The target was a putative Fis family transcriptional regulator from Mariprofundus ferrooxydans.

Target sequence, possibly a single domain: MPDETRRQRVLVVDDDPVQLEYYMAVLESDYDVMTAHSINDAIEMLRRGTPVDALASDMYLGRGRSGIDLLAWVGEHQPDLITRFVIISGNPVVDTGAYSVRVIMKPVDPGELLQSVSMLLEQGPEQTITAG

Starting minibinder sequence: MSRRERRRRYERRRRSFRAFLREFHIRMRELFEELENLEEGEEGRERRAYILQQIHYAFGGLIRLTPIMAREEKEEEEEEEEEQ

Modelled complex:
Amino acid sequence: MPDETRRQRVLVVDDDPVQLEYYMAVLESDYDVMTAHSINDAIEMLRRGTPVDALASDMYLGRGRSGIDLLAWVGEHQPDLITRFVIISGNPVVDTGAYSVRVIMKPVDPGELLQSVSMLLEQGPEQTITAG
Amino acid sequence: MSRRERRRRYERRRRSFRAFLREFHIRMRELFEELENLEEGEEGRERRAYILQQIHYAFGGLIRLTPIMAREEKEEEEEEEEEQ
């Protein structure tokens, strides 16, 4: 069946449980939302083969770990997800390392979050050229 | 969207908002307690800034979600009145 019968799945990673519940409350009407509260939990989910269509990670994941560390792991182990990856940051200047990814500034507006995730998931024929 | 789908969406949103409020309450209590117990001066400065930032983001979420939920409740009330 075409993709119309399956809700797209978004993994959200943040070590603050309030932020996770906020992101879930914004996203779950449109997407199947999964949450992880640490980089290790996120990596374990991905390693098990959990299907994830887009990934949004907070920049700071506690204990000196970052969304950039997660991005690096994804680039090495599941590179197809790189184009579906967004960083959420309170700092406008972000060095994403070897990969160019979208960054959303905190505090995160519900409309901006929804739009950003939608844009990540549209990578493909969404921009159809028409003879019109 | 069918009436059944709209009702399921409303129920999911209500449940999610309640979960957010529960986490908000617990997290605020923890953050306030830690803030009160932190050392004054430079030794606690970095941790205090982090805590204040978390409080800021949590209230931002509350401020953004409450008008959305208020609108949802009013729309559900109007739909129930139309069914009578």

All structures were computer models of the target with the binder, and all binding outcomes were predictions rather than measurements.

## Variant 1: R9N

With R9N, predicted affinity fell sharply. Arg9, in the binder's first helix, had rested against target Ser29. The shorter, neutral asparagine may have lacked that reach, but the complex could not be modeled reliably, so the cause remained uncertain. The starting sequence remained the working design.

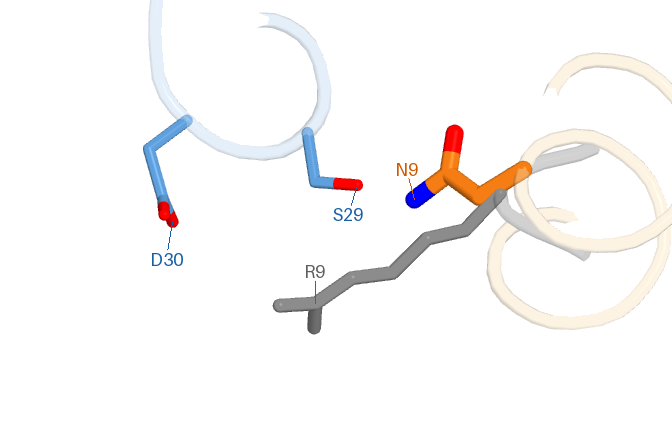
R9N near target Ser29 and Asp30, overlaid on the earlier pose, with the old side chain gray, the new one orange and target residues blue. Only one of the repeated predictions is pictured each time, with dashes for its possible hydrogen bonds; the discussion ignores those that don't recur across predictions.

## Variant 2: S16T

S16T gave a much poorer predicted binder and was discarded. Ser16, in the first helix, had touched target Ala25 and hydrogen-bonded to Glu28. The variant had no dependable docked structure. Since threonine retains a hydroxyl, the original contacts did not explain so large a loss.

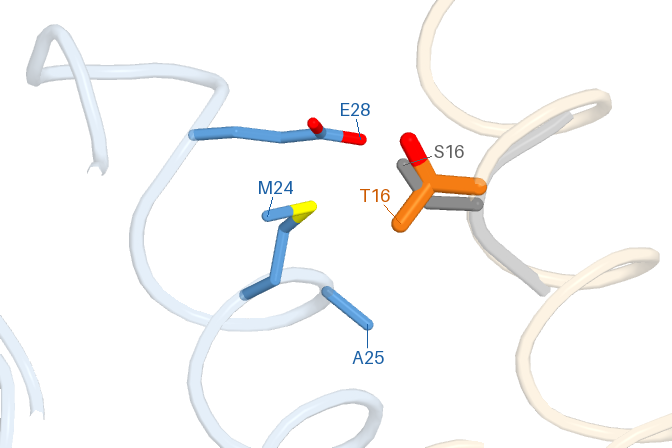
S16T overlaid on the earlier pose, with target Met24, Ala25 and Glu28.

## Variant 3: Q53R

Q53R came out ahead in the prediction and became the working design. Neither glutamine nor arginine at this second-helix position made a lasting contact with the target. Binder His56, about one turn away, gained a contact with target Pro107, suggesting an indirect effect on how the helix was seated.

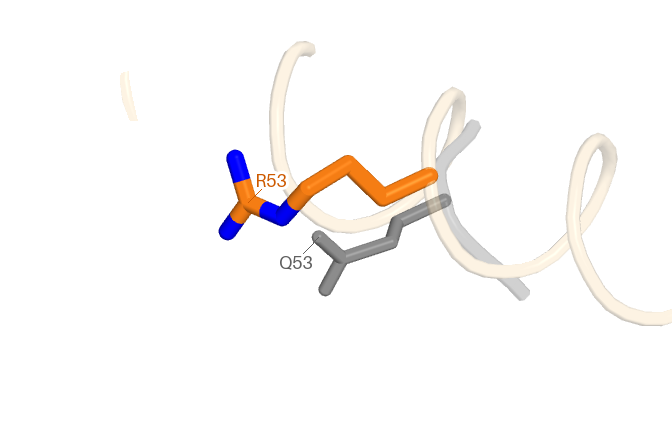
Q53R, with no target residue near enough to be shown.

## Variant 4: Y57W

Y57W was predicted to destabilize the complex and was not retained. Tyr57, in the second helix, had lain against target Lys106 and formed a backbone hydrogen bond to Gln19. The binder now docked differently, with Trp57 beside target Glu28 and Ser29. The larger indole may have fitted the original site poorly.

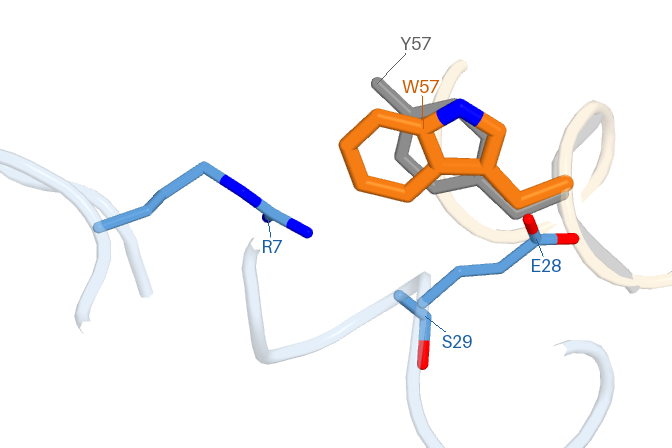
Y57W with target Arg7, Glu28 and Ser29, the old binder superimposed on the new pose.

## Variant 5: G60A

Predicted affinity rose with G60A. Gly60, in the second helix, had made no consistent target contact, whereas Ala60 met the ring of target Pro107. The added methyl probably supplied a small nonpolar contact, and alanine also favors a helix more than glycine does. The replacement joined Q53R in the working design.

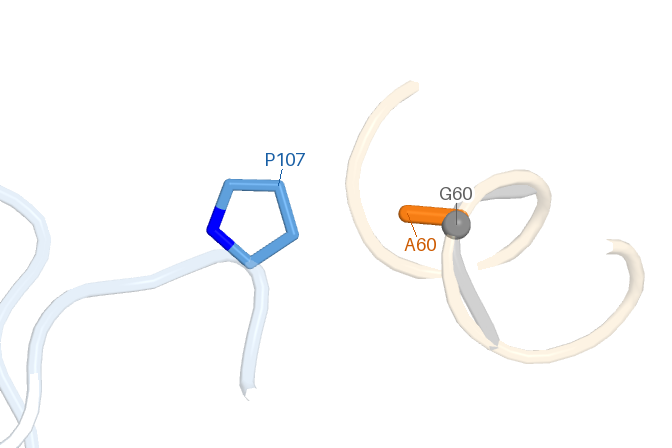
G60A beside target Pro107.

## Variant 6: E72D

E72D left predicted affinity essentially unchanged. Neither acidic residue engaged the target consistently from this second-helix position, so shortening the side chain while keeping its charge presumably had little to disturb. The working design kept Glu72.

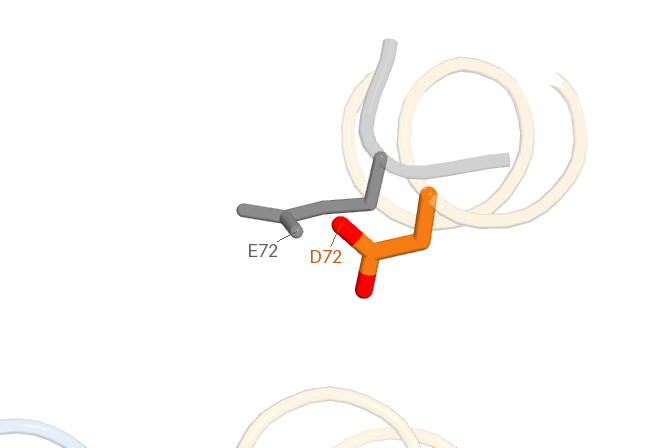
E72D, with no target residue close enough to appear.

## Variant 7: A19N/F24Y/R27T/R64N

The combination A19N/F24Y/R27T/R64N fell far behind in the prediction and was dropped. In the first helix, Ala19 and Phe24 had only grazed target Glu21 and Val18, respectively, while Arg27 had contacted Val18 and formed a salt bridge with Asp16. In the second, Arg64 had touched target Tyr22 and Pro110 and hydrogen-bonded to the Val108 backbone. No reliable pose emerged, and the loss could not be assigned to any one replacement.

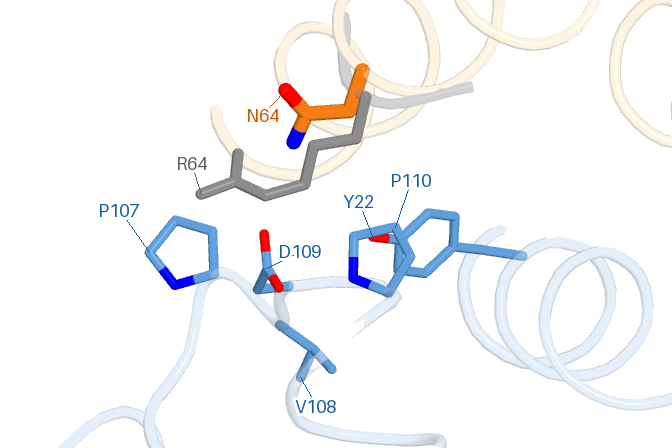
R64N overlaid on the earlier pose, with target Tyr22 and Pro107 through Pro110.

## Variant 8: G61P

G61P was predicted to destabilize the complex severely and was rejected. Gly61 had just brushed target Tyr22, and the variant could not be placed with confidence. Proline lacks a backbone amide hydrogen and probably distorted the second helix between the contacts made by binder Ala60 and Arg64.

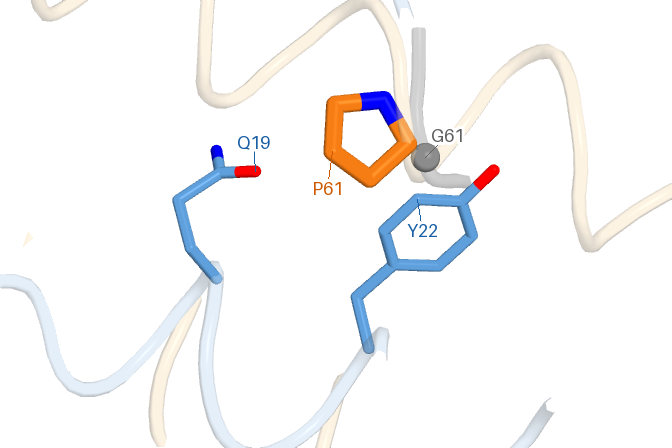
G61P with target Gln19 and Tyr22.

## Variant 9: S16T

On the working design containing Q53R/G60A, S16T made no appreciable difference to predicted affinity. Thr16 preserved serine's contacts with target Ala25 and Glu28, including the Glu28 hydrogen bond, and also reached Met24. Meanwhile, binder Ile68 lost contact with target Pro110. Ser16 was kept. The contrast with variant 2 suggested that tolerance of threonine depended on the rest of the binder.

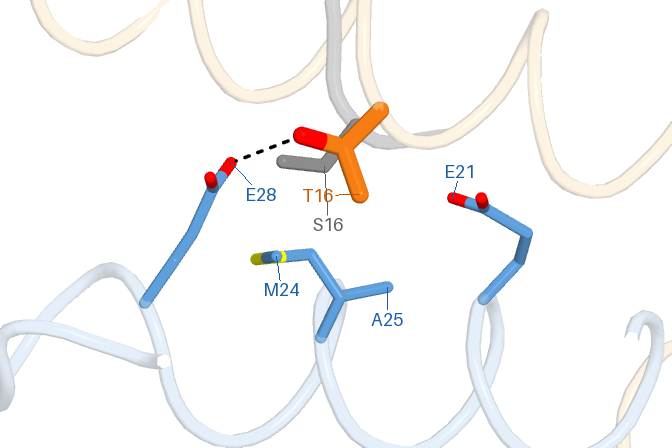
S16T with target Glu21, Met24, Ala25 and Glu28.

## Variant 10: F20M/A58V/A60Q/I68V

F20M/A58V/A60Q/I68V produced a far poorer predicted binder and was set aside. Phe20, in the first helix, had nestled against target Val18, Glu21 and Tyr22. In the second helix, Ala58 had skimmed target Val18 and Gln19, Ala60 had met Pro107, and Ile68 had met Pro110. The variant's placement was uncertain. Reshaping several nonpolar contacts together may have spoiled the fit, but their individual effects were unresolved.

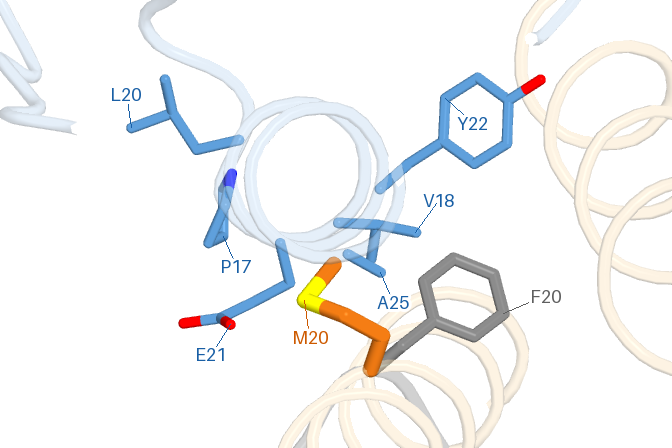
F20M overlaid on the earlier pose, with target residues including Val18, Glu21 and Tyr22.

## Variant 11: R9L/R12Q/Y57L/I68V

Predicted affinity dropped steeply with R9L/R12Q/Y57L/I68V, and the working design was unchanged. Binder Arg9 had formed a salt bridge with target Asp30, and Arg12 had sat near the similarly charged target Arg7. Neither Leu9 nor Gln12 made a persistent contact.

The binder also adopted another pose. Position 57 left target Gln19, Lys106 and Pro107 for Pro110 and Leu114, while position 68 exchanged Pro110 for a marginal contact with Glu21. Any relief of charge repulsion was apparently outweighed, although no replacement could be singled out.

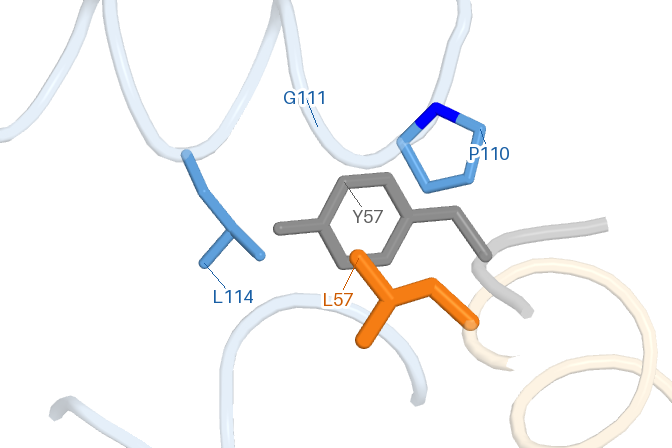
Y57L with target Pro110, Gly111 and Leu114, the old binder superimposed on the new pose.

## Variant 12: E23M

E23M was predicted to stabilize the complex. Glu23, in the first helix, had contacted target Pro17, Val18 and Glu21, placing its negative charge near that of Glu21. Met23 kept all three contacts without the like-charge pairing, and binder Ala58 settled against target Val18. A flexible, nonpolar side chain probably suited this partly hydrophobic, partly acidic patch better. E23M was added to the working design.

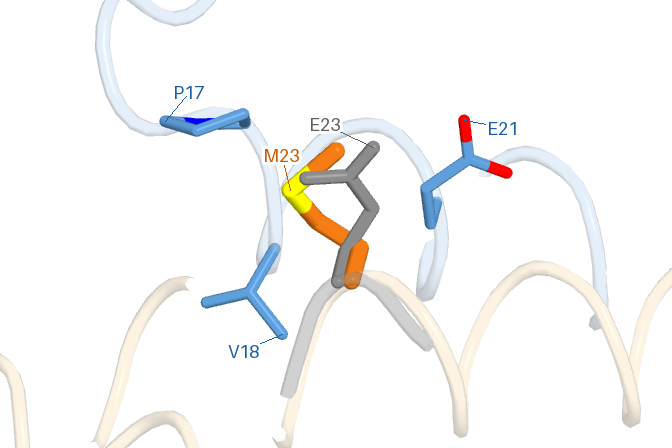
E23M with target Pro17, Val18 and Glu21.

## Variant 13: F20W

F20W made a much poorer predicted binder, so Phe20 was retained. Trp20 kept phenylalanine's contacts with target Val18, Glu21 and Tyr22 and added a hydrogen bond to the Val18 backbone. Binder Arg9 also gained one to the target Ser29 backbone, but binder Tyr57 lost its backbone hydrogen bond to target Gln19. The bulkier ring may have shifted the second helix, although these contacts did not readily account for the size of the decline.

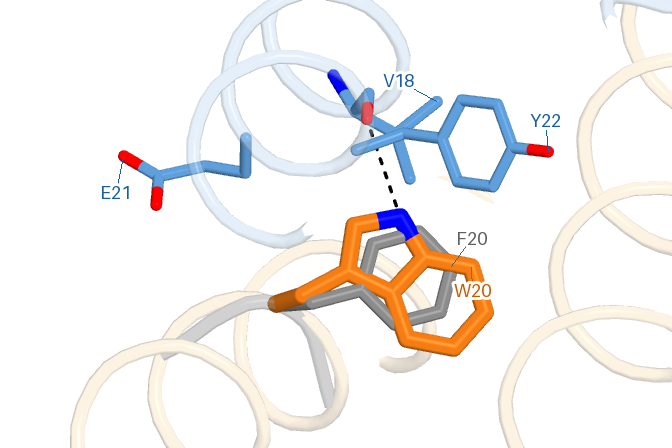
F20W with target Val18, Glu21 and Tyr22.

## Variant 14: R27K

R27K came out behind in the prediction and was not adopted. Lys27 still touched target Pro17 and Val18 but lacked arginine's salt bridge to Asp16. Binder Gln54 instead hydrogen-bonded to that aspartate, and binder His56 lost contact with target Pro107. Keeping the positive charge was therefore insufficient, perhaps because a neutral hydrogen bond only partly replaced the ion pair.

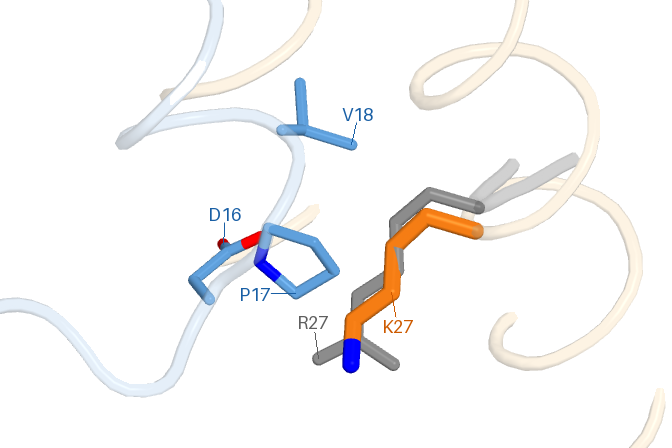
R27K with target Asp16, Pro17 and Val18.

## Variant 15: R27W/Q54V/Y57S/A60F

With R27W/Q54V/Y57S/A60F, predicted affinity fell markedly, and no trustworthy pose was obtained. The replacements removed both the Arg27 salt bridge and the polar Gln54 side chain beside target Asp16. They also took away the Tyr57 ring from target Lys106 and Pro107 and introduced a large ring where Ala60 had met Pro107. Lost charge pairing, lost packing or crowding could each have contributed. None of the replacements was carried forward.

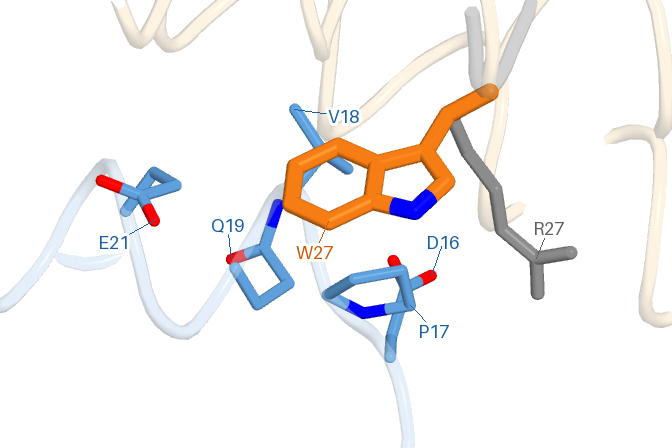
R27W overlaid on the earlier pose, with target residues including Asp16, Pro17 and Val18.

## Variant 16: A58E

A58E was predicted to destabilize the complex strongly and was discarded. Ala58 had offered a small nonpolar surface to target Val18. Glutamate probably brought too much bulk and an unfavorable charge to this site near target Asp16, though no dependable model was available to confirm it.

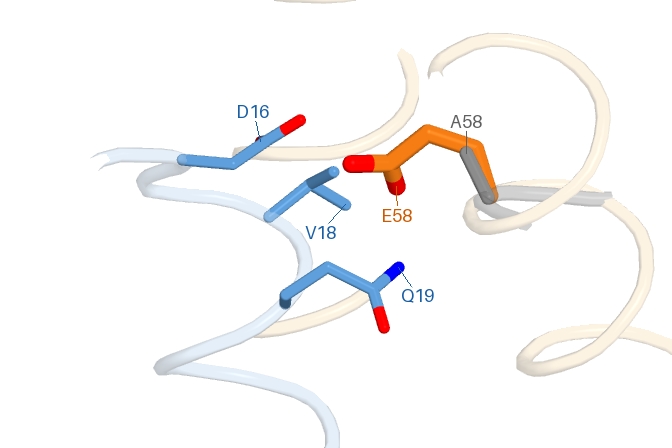
A58E overlaid on the earlier pose, with target Asp16, Val18 and Gln19.

## Variant 17: Y57E

Y57E finished well behind in the prediction, leaving the working design unaltered. Glu57 kept the backbone hydrogen bond to target Gln19 and the contact with Lys106, with which it also formed a salt bridge. However, it lost Pro107 and lay near the negatively charged target Asp16. Binder His56 and Ala58 also lost their respective contacts with target Pro107 and Val18. Repulsion and reduced nonpolar packing probably outweighed the new ion pair.

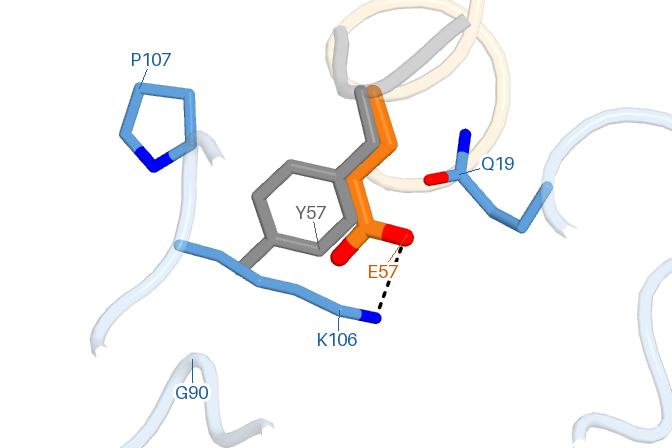
Y57E with target Gln19, Gly90, Lys106 and Pro107.

## Variant 18: R9N/Q54K/Y57L/R64N

R9N/Q54K/Y57L/R64N gave a better predicted binder and became the working design. Lys54 formed a salt bridge with target Asp16, which Gln54 had only grazed, despite lying near the positive target Lys106. Leu57 preserved tyrosine's contacts with target Gln19, Lys106 and Pro107. Asn64 kept arginine's contacts with target Tyr22 and Pro110 and added hydrogen bonds to Tyr22 and the Val108 backbone.

There were also losses. Asn9 lacked arginine's salt bridge to target Asp30 and scarcely reached Ser29, binder Arg27 lost its salt bridge to target Asp16, and binder Ala58 no longer pressed against target Val18. The new polar contacts may have compensated, but no individual replacement could be credited. R9N, Y57L and R64N had all appeared in poorer predicted binders, which again suggested a dependence on sequence context.

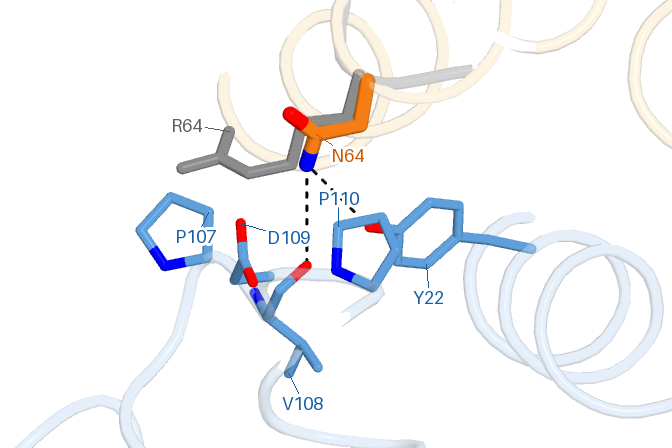
R64N with target Tyr22 and Pro107 through Pro110.

## Final design and target preferences

Variant 18 was the best design overall. It carried R9N/E23M/Q53R/Q54K/Y57L/G60A/R64N, had a confidently modeled interface and came out far ahead of the starting design in the prediction.

Final sequence: MSRRERRRNYERRRRSFRAFLRMFHIRMRELFEELENLEEGEEGRERRAYILRKIHLAFAGLINLTPIMAREEKEEEEEEEEEQ

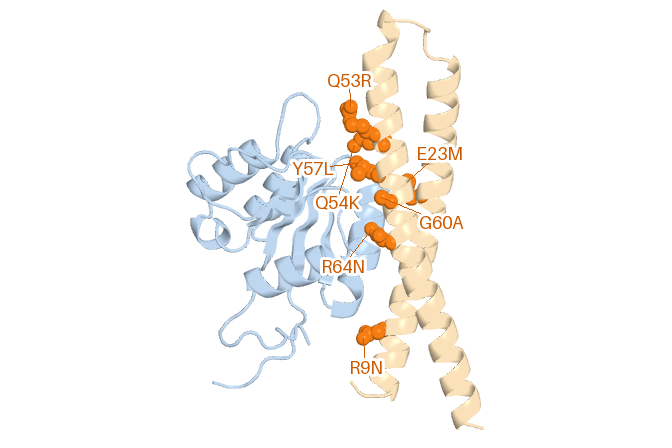
The final complex, with the target pale blue, the binder pale orange and side chains that differ from the start as orange spheres.

The predictions favored a binder whose first helix covered the target helix running from Pro17 to Ser29. Phenylalanine was preferred over tryptophan at binder position 20, against target Val18, Glu21 and Tyr22, and uncharged methionine over glutamate at 23. Arginine was preferred over lysine at 27. Binder Ser16 and Arg13 supplied hydrogen bonds to target Glu28 and Ser29, respectively.

On the second helix, the predictions favored tyrosine or, in the final combination, leucine at 57, against target Lys106 and Pro107. They also favored alanine at 60, beside Pro107, and arginine at 53, apparently acting indirectly. Binder Asn64 provided hydrogen bonds to target Tyr22 and Val108, while nonpolar Leu65 and Ile68 covered target Tyr22, Ala25 and Pro110. The better predicted designs paired target Asp16 with a positive side chain, either binder Arg27 or Lys54.

The predictions disfavored acidic side chains at binder positions 23, 57 and 58, near target Glu21 and Asp16, as well as tryptophan at 20 or 57 and proline at 61. An added hydrogen bond or salt bridge did not raise predicted affinity in variants 13 and 17, where established contacts elsewhere were lost.